# Side-chain changes in a minibinder against FlgN

An asparagine, polar among leucines and isoleucines, stood out on the helical face of the target, the flagella synthesis protein FlgN from Methylococcaceae. The binder set against that face was a helical miniprotein of 77 residues.

Target sequence: MNMIEQTYPITEKLIINALQLAQQLHHELIQEADALKKTQQAELINTIAANKKQLVAQMEQFNAQLTQVLATENLPNDQAGINEYFKRAVTAGLLATQSMSNWTQLMLTCTECRNLNEQNGASIDLLSRHTKRSLDILKGKPEFTNTYGSDGSTQSDRHSHTLISV

Starting binder: MKKEKITKEELREYLRKQGGKMFEEEDIEEYVKFWEEYQKEPDIPDELVELTLLLFKREMFNKGLKKVLKEKLGEED

This is the structural model for those sequences.
């Protein structure tokens, strides 16, 4: 059994798993876009963040493992390298049609994730700029209640909060 | 639910746990300095400060994900 025959089943599983990760990431990015339109979604937001972190780590692991597999054939981890890997698998008599299709779907899904992440980033940037402008206005606002008793109101509980929930 | 006031060090540790390798220490420290300044302001609504934390986390995850997707999609055809 030559090297390609030993590694091909590993590559097939890596690509299937990576496609599933990319599809899960796509779902999380859609949920993020929806959450950016809503207020008071702290638990959903924390869940999305945790899921994205785990998915990113697994995608980095996939990329490292694919690099190792391609290195057994002295191929780089790029599109040309994976194309040559599939060509060698076909020449060795391995059935590569489904793995090539899954690879194409993986690349398309990753492109969709990139586009969604850029769109969500633009939304986040806009919200961040508006929030900072509001803070700047509040800091630059003169203290027109500089005497007690004029308005009669005093805030007594403005420091009770958590950064994690609510 | 009522929550205890968070110290700077507790905020740093929270953000390190939240981001893992995706958050850079420089970005965490810049946010911690920002957070400390606005936490001192008695008339700033807590909700606005909490919104800045949420937006910071999203910005950092977005930045980290862009790096990962660039590495996989950054190959020049």
């Amino acid at each position: 059994m030559n090297m390609i025959e030993q590694t091909y089943p590993i590559t097939e599983k890596l690509i299937i798993n990576a496609l599933q990760l990319a599809q899960q990431l796509h779902h999380e990015l859609i949920q993020e876009a929806d959450a950016l339109k809503k207020t008071q979604q702290a638990e959903l937001i924390n869940t999305i963040a945790a899921n994205k972190k785990q998915l990113v780590a697994q995608m980095e692991q996939f990329n490292a493992q694919l690099t190792q597999v391609l290195a057994t054939e002295n191929l780089p981890n790029d599109q040309a390298g994976i194309n040559e890997y599939f060509k060698r698998a076909v020449t060795a008599g391995l059935l590569a049609t489904q793995s090539m299709s899954n690879w194409t779907q993986l690349m398309l899904t990753c492109t969709e994730c990139r586009n969604l992440n850029e769109q969500n980033g633009a939304s986040i940037d806009l919200l961040s700029r508006h929030t900072k402008r509001s803070l700047d206005i509040l800091k630059g606002k003169p203290e027109f209640t500089n005497t007690y008793g004029s308005d009669g109101s005093t805030q007594s509980d403005r420091h009770s909060h958590t950064l994690i929930s609510v | 639910m009522k929550k205890e006031k968070i110290t700077k060090e507790e905020l740093r540790e929270y953000l390190r746990k939240q981001g893992g390798k995706m958050f850079e220490e420089e970005d965490i420290e810049e946010y911690v300095k920002f957070w400390e300044e606005y936490q001192k302001e008695p008339d700033i609504p807590d909700e606005l400060v909490e919104l800045t934390l949420l937006l910071f986390k999203r910005e950092m995850f977005n930045k980290g994900l862009k790096k990962v997707l660039k590495e996989k999609l950054g190959e020049e055809d």

Every structure and outcome here was computed, and none was confirmed by experiment. All changes were in the binder, and each mutant was compared with its parent, the best design up to that point.

## p.Leu11Ala, p.Pro42Gln and p.Thr52Leu

Modelling p.Leu11Ala, p.Pro42Gln and p.Thr52Leu together suggested far poorer binding. Leu11 in helix 1 and Pro42 in a loop had no steady target contact, while Thr52 in helix 3 grazed the target's Thr131 and Leu135. The mutant could not be placed reliably, perhaps because its fold suffered, though no single change could be blamed.

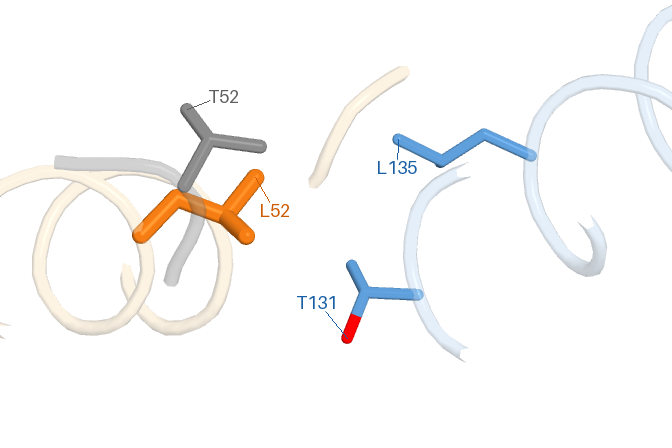
The p.Thr52Leu change beside target Thr131 and Leu135, with the old side chain gray, the new one orange and target residues blue. Only one of the repeated predictions is pictured each time, with dashes for its possible hydrogen bonds; some don't hold up in repeat predictions, and the text doesn't count them.

## p.Glu50Thr

The binder with p.Glu50Thr was predicted to bind far less avidly than the parent. Glu50 had no lasting partner on FlgN, so contacts did not explain why the pose became uncertain. A β-branched threonine may have suited helix 3 poorly.

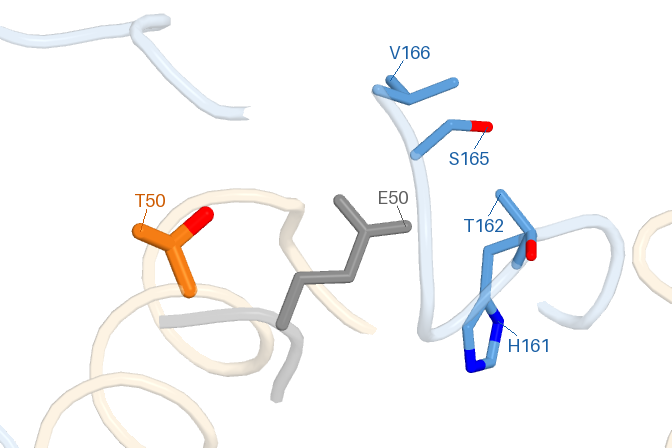
The p.Glu50Thr mutant laid onto the parent's pose, near target His161, Thr162, Ser165 and Val166.

## p.Tyr14Phe

With p.Tyr14Phe in place, the binder appeared to match the parent in predicted binding. Neither ring engaged FlgN steadily from helix 1, so the hydroxyl seemed dispensable. The binder's Val68 lost its contact with target Glu60 at no evident cost, and the parent was retained.

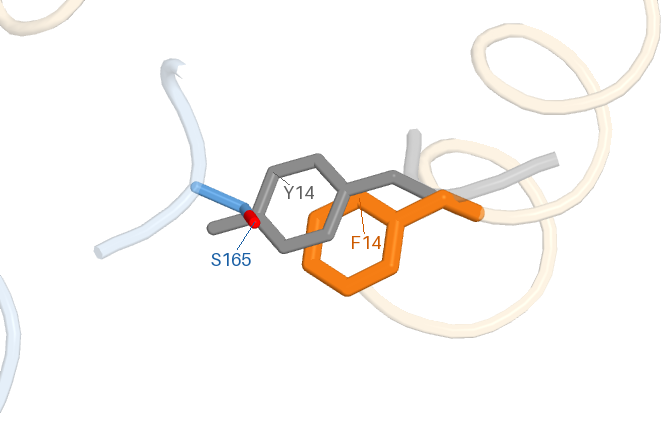
The p.Tyr14Phe change near target Ser165, with the parent laid onto the new pose.

## p.Asn62Tyr

Modelling p.Asn62Tyr suggested poorer binding. From helix 3, Asn62 had hydrogen-bonded to target Asn117, using backbone and side-chain groups on both sides. Tyrosine probably could not reproduce that compact amide pairing, and no convincing pose emerged.

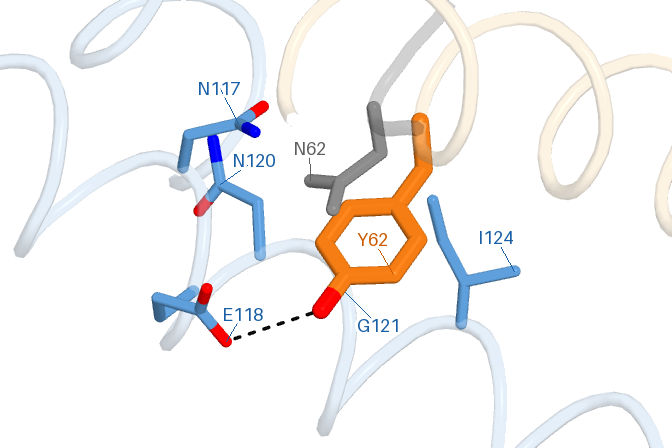
The p.Asn62Tyr change among target Asn117, Glu118, Asn120, Gly121 and Ile124.

## p.Pro45Tyr, p.Asp46Thr and p.Leu48Ser

The binder carrying p.Pro45Tyr, p.Asp46Thr and p.Leu48Ser was expected to bind less avidly. Loop residue Pro45 had brushed target Leu138; in helix 3, Asp46 had no steady partner and Leu48 rested against target Thr131 and Leu135. The new placement was doubtful. Losing leucine's nonpolar surface was one plausible cause, but the changes were not separated.

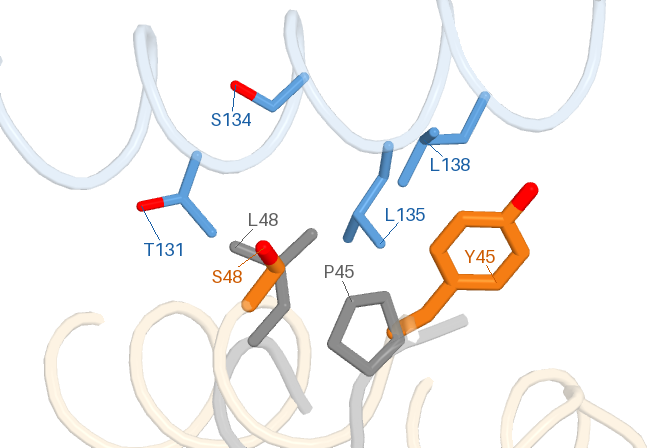
The p.Pro45Tyr and p.Leu48Ser changes on the parent's pose, beside target Thr131, Ser134, Leu135 and Leu138.

## p.Glu37Trp

With p.Glu37Trp, the modelled binder underperformed the parent. Glu37 in helix 2 had formed a salt bridge with target Lys139. A neutral indole cannot supply that charge, which may be why the complex was poorly defined.

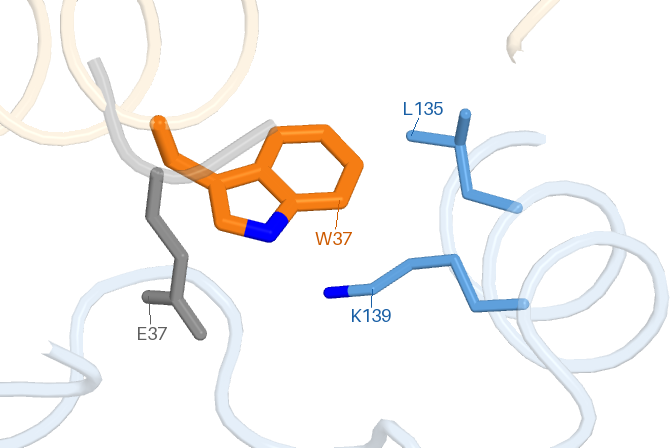
The p.Glu37Trp change beside target Leu135 and Lys139.

## p.Lys40Ile

The calculation for p.Lys40Ile pointed to much poorer binding. Lys40 sat in a loop without a steady hold on FlgN, yet the isoleucine mutant had no dependable pose. The contacts offered no explanation.

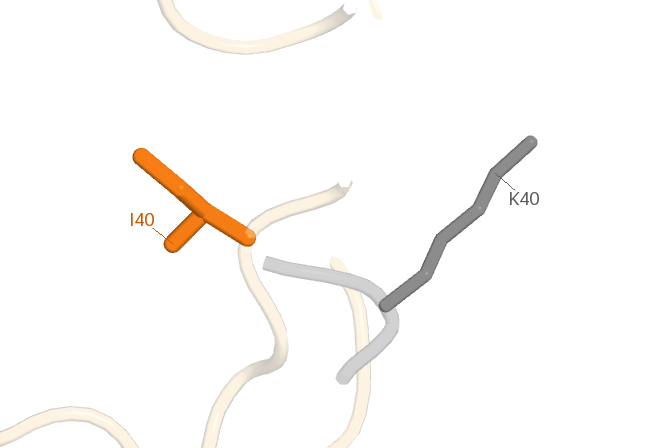
The p.Lys40Ile mutant on the parent's pose, with no target residue close enough to draw.

## p.Lys3Ala, p.Tyr38Arg and p.Glu59Pro

The binder with p.Lys3Ala, p.Tyr38Arg and p.Glu59Pro was predicted to bind far less avidly. Lys3, near the N terminus, had no stable contact, Tyr38 in helix 2 lay against target Leu135 and Lys139, and Glu59 sat near the like-charged target Asp125. The mutant's position was unresolved. Arginine beside a lysine, or proline within helix 3, could each have contributed.

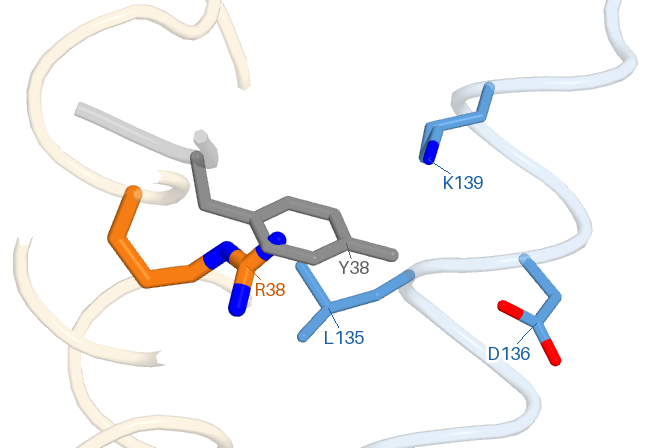
The p.Tyr38Arg change on the parent's pose, beside target Leu135, Asp136 and Lys139.

## p.Asn62Phe

With p.Asn62Phe in place, predicted binding fell short of the parent's. A phenyl ring offers no hydrogen bonds to target Asn117, and, like tyrosine, it left the pose in doubt. Aromatic bulk seemed a poor substitute for the amide.

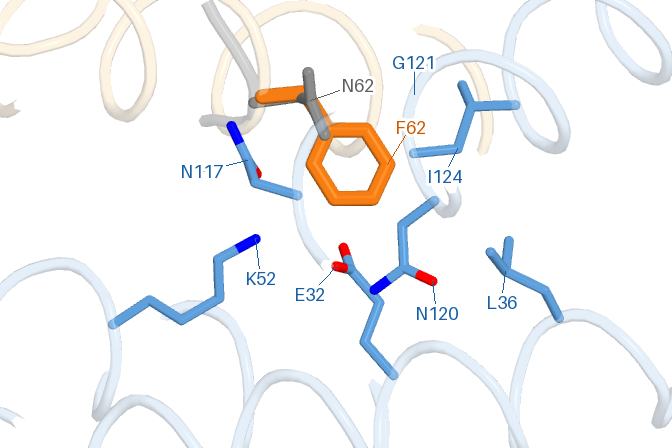
The p.Asn62Phe mutant on the parent's pose, with target residues including Asn117, Asn120, Gly121 and Ile124.

## p.Lys5Gln, p.Leu51Pro and p.Leu53Ile

Modelling p.Lys5Gln, p.Leu51Pro and p.Leu53Ile suggested poorer binding. Of the original residues, only Leu51 had a steady contact, with target Thr131. Proline there may have distorted helix 3, but the changes came together and yielded no trustworthy complex.

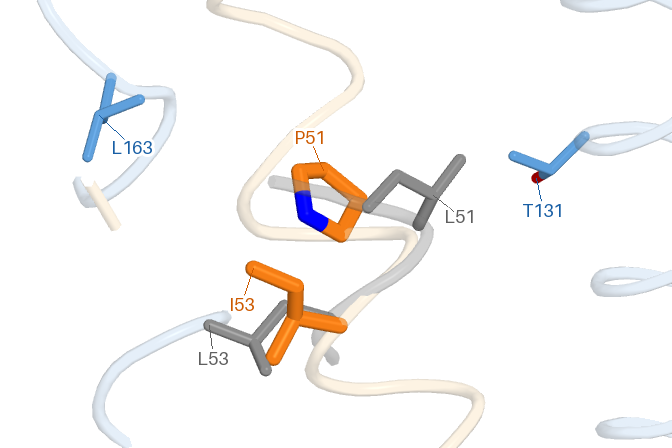
The p.Leu51Pro and p.Leu53Ile changes with target Thr131 and Leu163.

## p.Leu53Ser

The binder with p.Leu53Ser was predicted to bind far more avidly, and it became the parent. Neither residue at this helix 3 position touched FlgN steadily, but the pose shifted. The binder's Leu54 moved from target Ile45 to Ala42, its Phe61 moved from target Ala49 to Lys52, and its Leu55 reached target Thr131, while its Arg58 lost a salt bridge to target Glu32. The benefit was presumably indirect: removing a spare hydrophobic side chain may have let the helix seat differently.

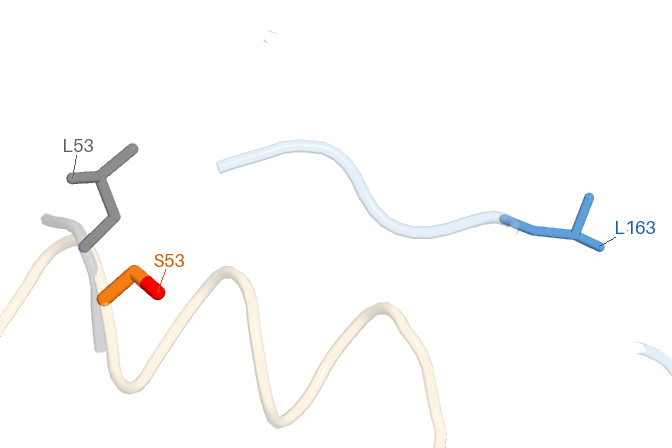
The p.Leu53Ser change near target Leu163.

## p.Met22Tyr

With p.Met22Tyr, the binder roughly matched its new parent in computed binding, and the change was set aside. In this loop, methionine had leaned on target Val56, whereas tyrosine lay against target Lys53. Gains elsewhere, including a hydrogen bond from binder Tyr38 to target Asp136, may have offset those lost from binder Lys17 to target Lys53 and from binder Asn62 to the target's Asn117 backbone.

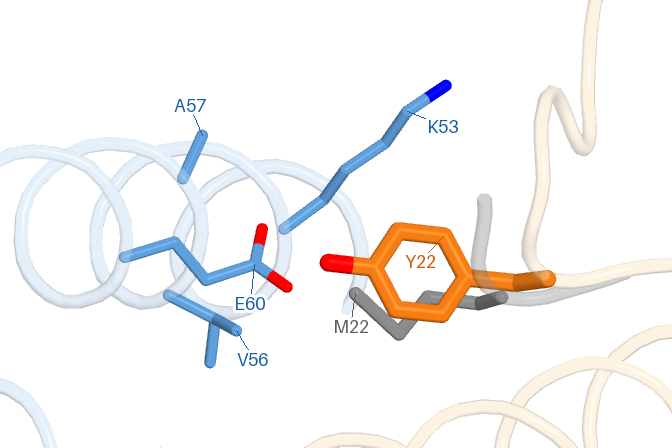
The p.Met22Tyr change beside target Lys53, Val56, Ala57 and Glu60.

## p.Phe56Met

Modelling p.Phe56Met suggested essentially unchanged binding, so the parent stayed. Phe56 in helix 3 had rested on target Lys132, while methionine found no steady partner. Some packing elsewhere also lapsed, including binder Leu55 against target Thr131, so these contacts seemed to matter little.

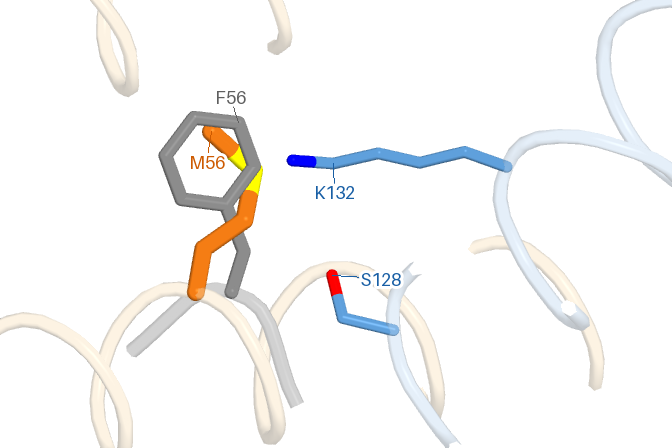
The p.Phe56Met change beside target Ser128 and Lys132.

## p.Tyr38Leu, p.Asp46Tyr and p.Asn62Asp

The binder with p.Tyr38Leu, p.Asp46Tyr and p.Asn62Asp was expected to bind much less avidly. In this parent, Tyr38 and Asp46 had no steady contacts, while Asn62 bonded to target Asn117 and touched target Gly121. The mutant could not be positioned with confidence. Aspartate's lack of a side-chain hydrogen-bond donor was a possible cause, although that change was never tested alone.

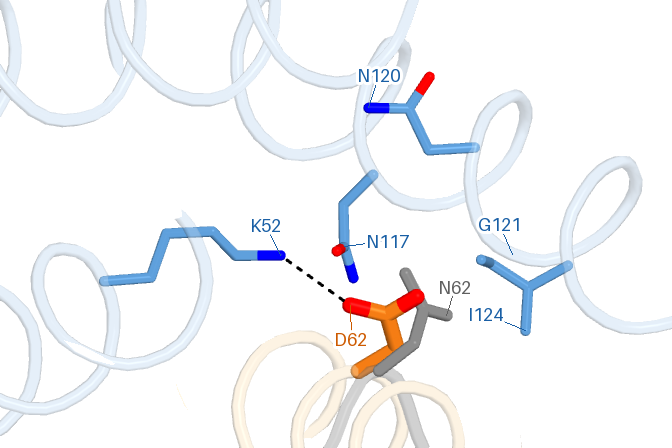
The p.Asn62Asp change among target Lys52, Asn117, Asn120, Gly121 and Ile124.

## p.Met22Tyr, p.Glu59Gly and p.Lys72Phe

With p.Met22Tyr, p.Glu59Gly and p.Lys72Phe in place, the binder was predicted to outbind the parent, and all three were carried forward. Lys72, late in helix 3, had made a backbone hydrogen bond to target Asn63. In the shifted pose, Phe72 nestled among the target's Phe62, Asn63, Leu106, Met107 and Cys110, a largely nonpolar patch suited to a ring. Tyr22 kept methionine's contact with target Val56 and added packing and a hydrogen bond with target Glu60.

Gly59 only grazed target Ile124. Removing the glutamate ended a close approach to the like-charged target Asp125, but cost a hydrogen bond to target Ser128 and a salt bridge to target Lys132. No single change could take the credit, and p.Met22Tyr alone had been neutral.

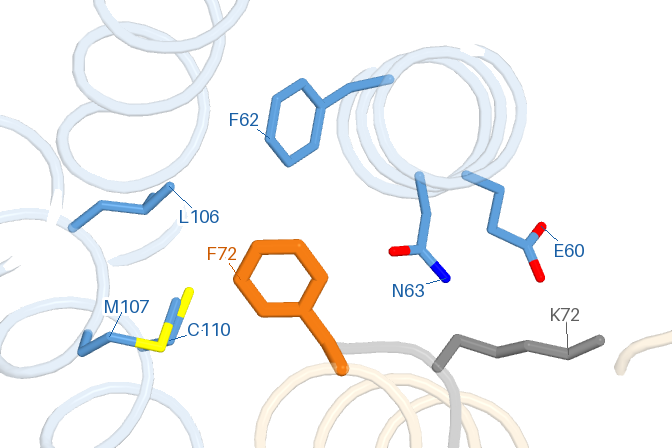
The p.Lys72Phe change among target Glu60, Phe62, Asn63, Leu106, Met107 and Cys110.

## p.Asn62Pro

The calculation for p.Asn62Pro indicated far poorer binding. Asn62 had still been hydrogen-bonded to target Asn117, and the mutant had no credible pose. Proline lacks both the side-chain amide and a backbone NH, so it probably disturbed the helix as well as that pairing.

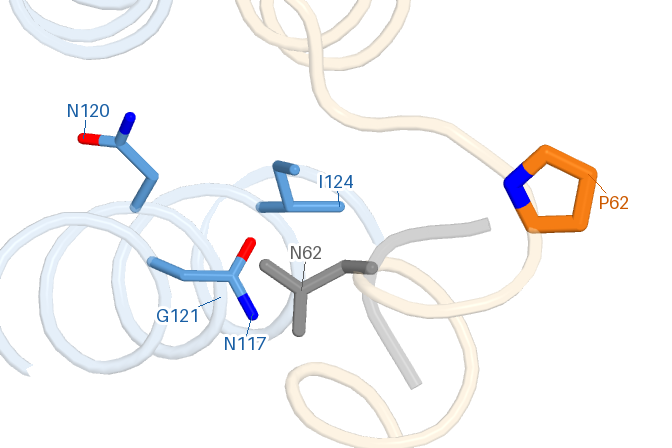
The p.Asn62Pro mutant on the parent's pose, beside target Asn117, Asn120, Gly121 and Ile124.

## p.Pro45Leu

The binder with p.Pro45Leu was predicted to bind far less avidly. Leucine settled against target Leu138, which proline had only skimmed, and further packing appeared along helix 3. However, binder Tyr22 let go of target Glu60, and binder Ile44 left target Leu135. Proline's restraint on the loop may have been worth more than the added packing.

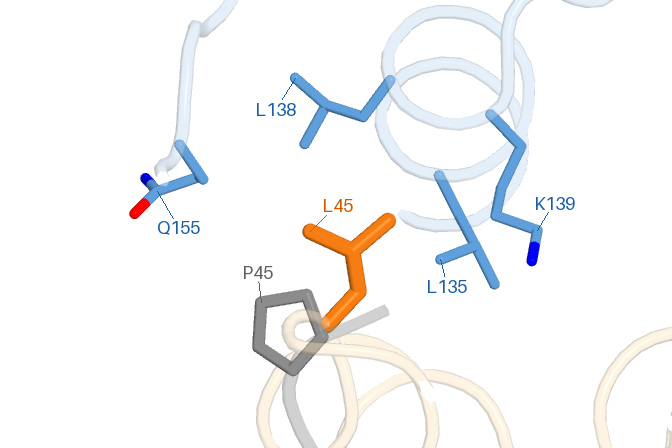
The p.Pro45Leu change near target Leu135, Leu138, Lys139 and Gln155.

## The resulting design

The best design combined p.Met22Tyr, p.Leu53Ser, p.Glu59Gly and p.Lys72Phe. Its predicted binding was far better than the starting binder's, and its interface was modelled with confidence.

Final binder: MKKEKITKEELREYLRKQGGKYFEEEDIEEYVKFWEEYQKEPDIPDELVELTSLLFKRGMFNKGLKKVLKEFLGEED

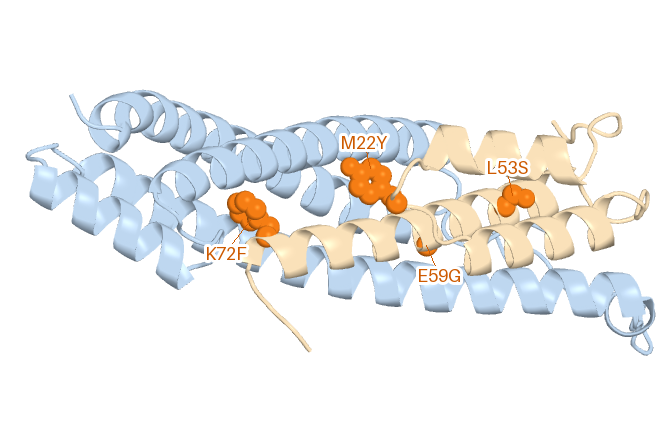
The whole final complex, with FlgN pale blue, the binder pale orange and side chains that differ from the start as orange spheres.

## What FlgN wanted from a binder

The predictions favored an interface carried mainly by helix 3, with binder Asn62 paired to target Asn117. Nonpolar binder residues flanked it: Leu48, Leu51, Leu54, Leu55 and Phe61 on one side, and Leu65, Val68, Leu69 and Leu73 on the other. The binder's Arg58 added packing and a hydrogen bond to target Asn46. From helix 2, aromatic Phe34 and Tyr38 covered target Leu135, and acidic Glu37 met target Lys139.

They also favored serine over leucine at binder position 53 and, as a set, Tyr22, Gly59 and Phe72, the last lying in the target's nonpolar patch around Leu106 and Met107. They disfavored replacing the binder's Asn62 or Pro45, putting tryptophan in place of its Glu37, and adding proline to helix 3. Even positions without steady contacts called for care, since p.Lys40Ile and p.Glu50Thr each sharply weakened predicted binding.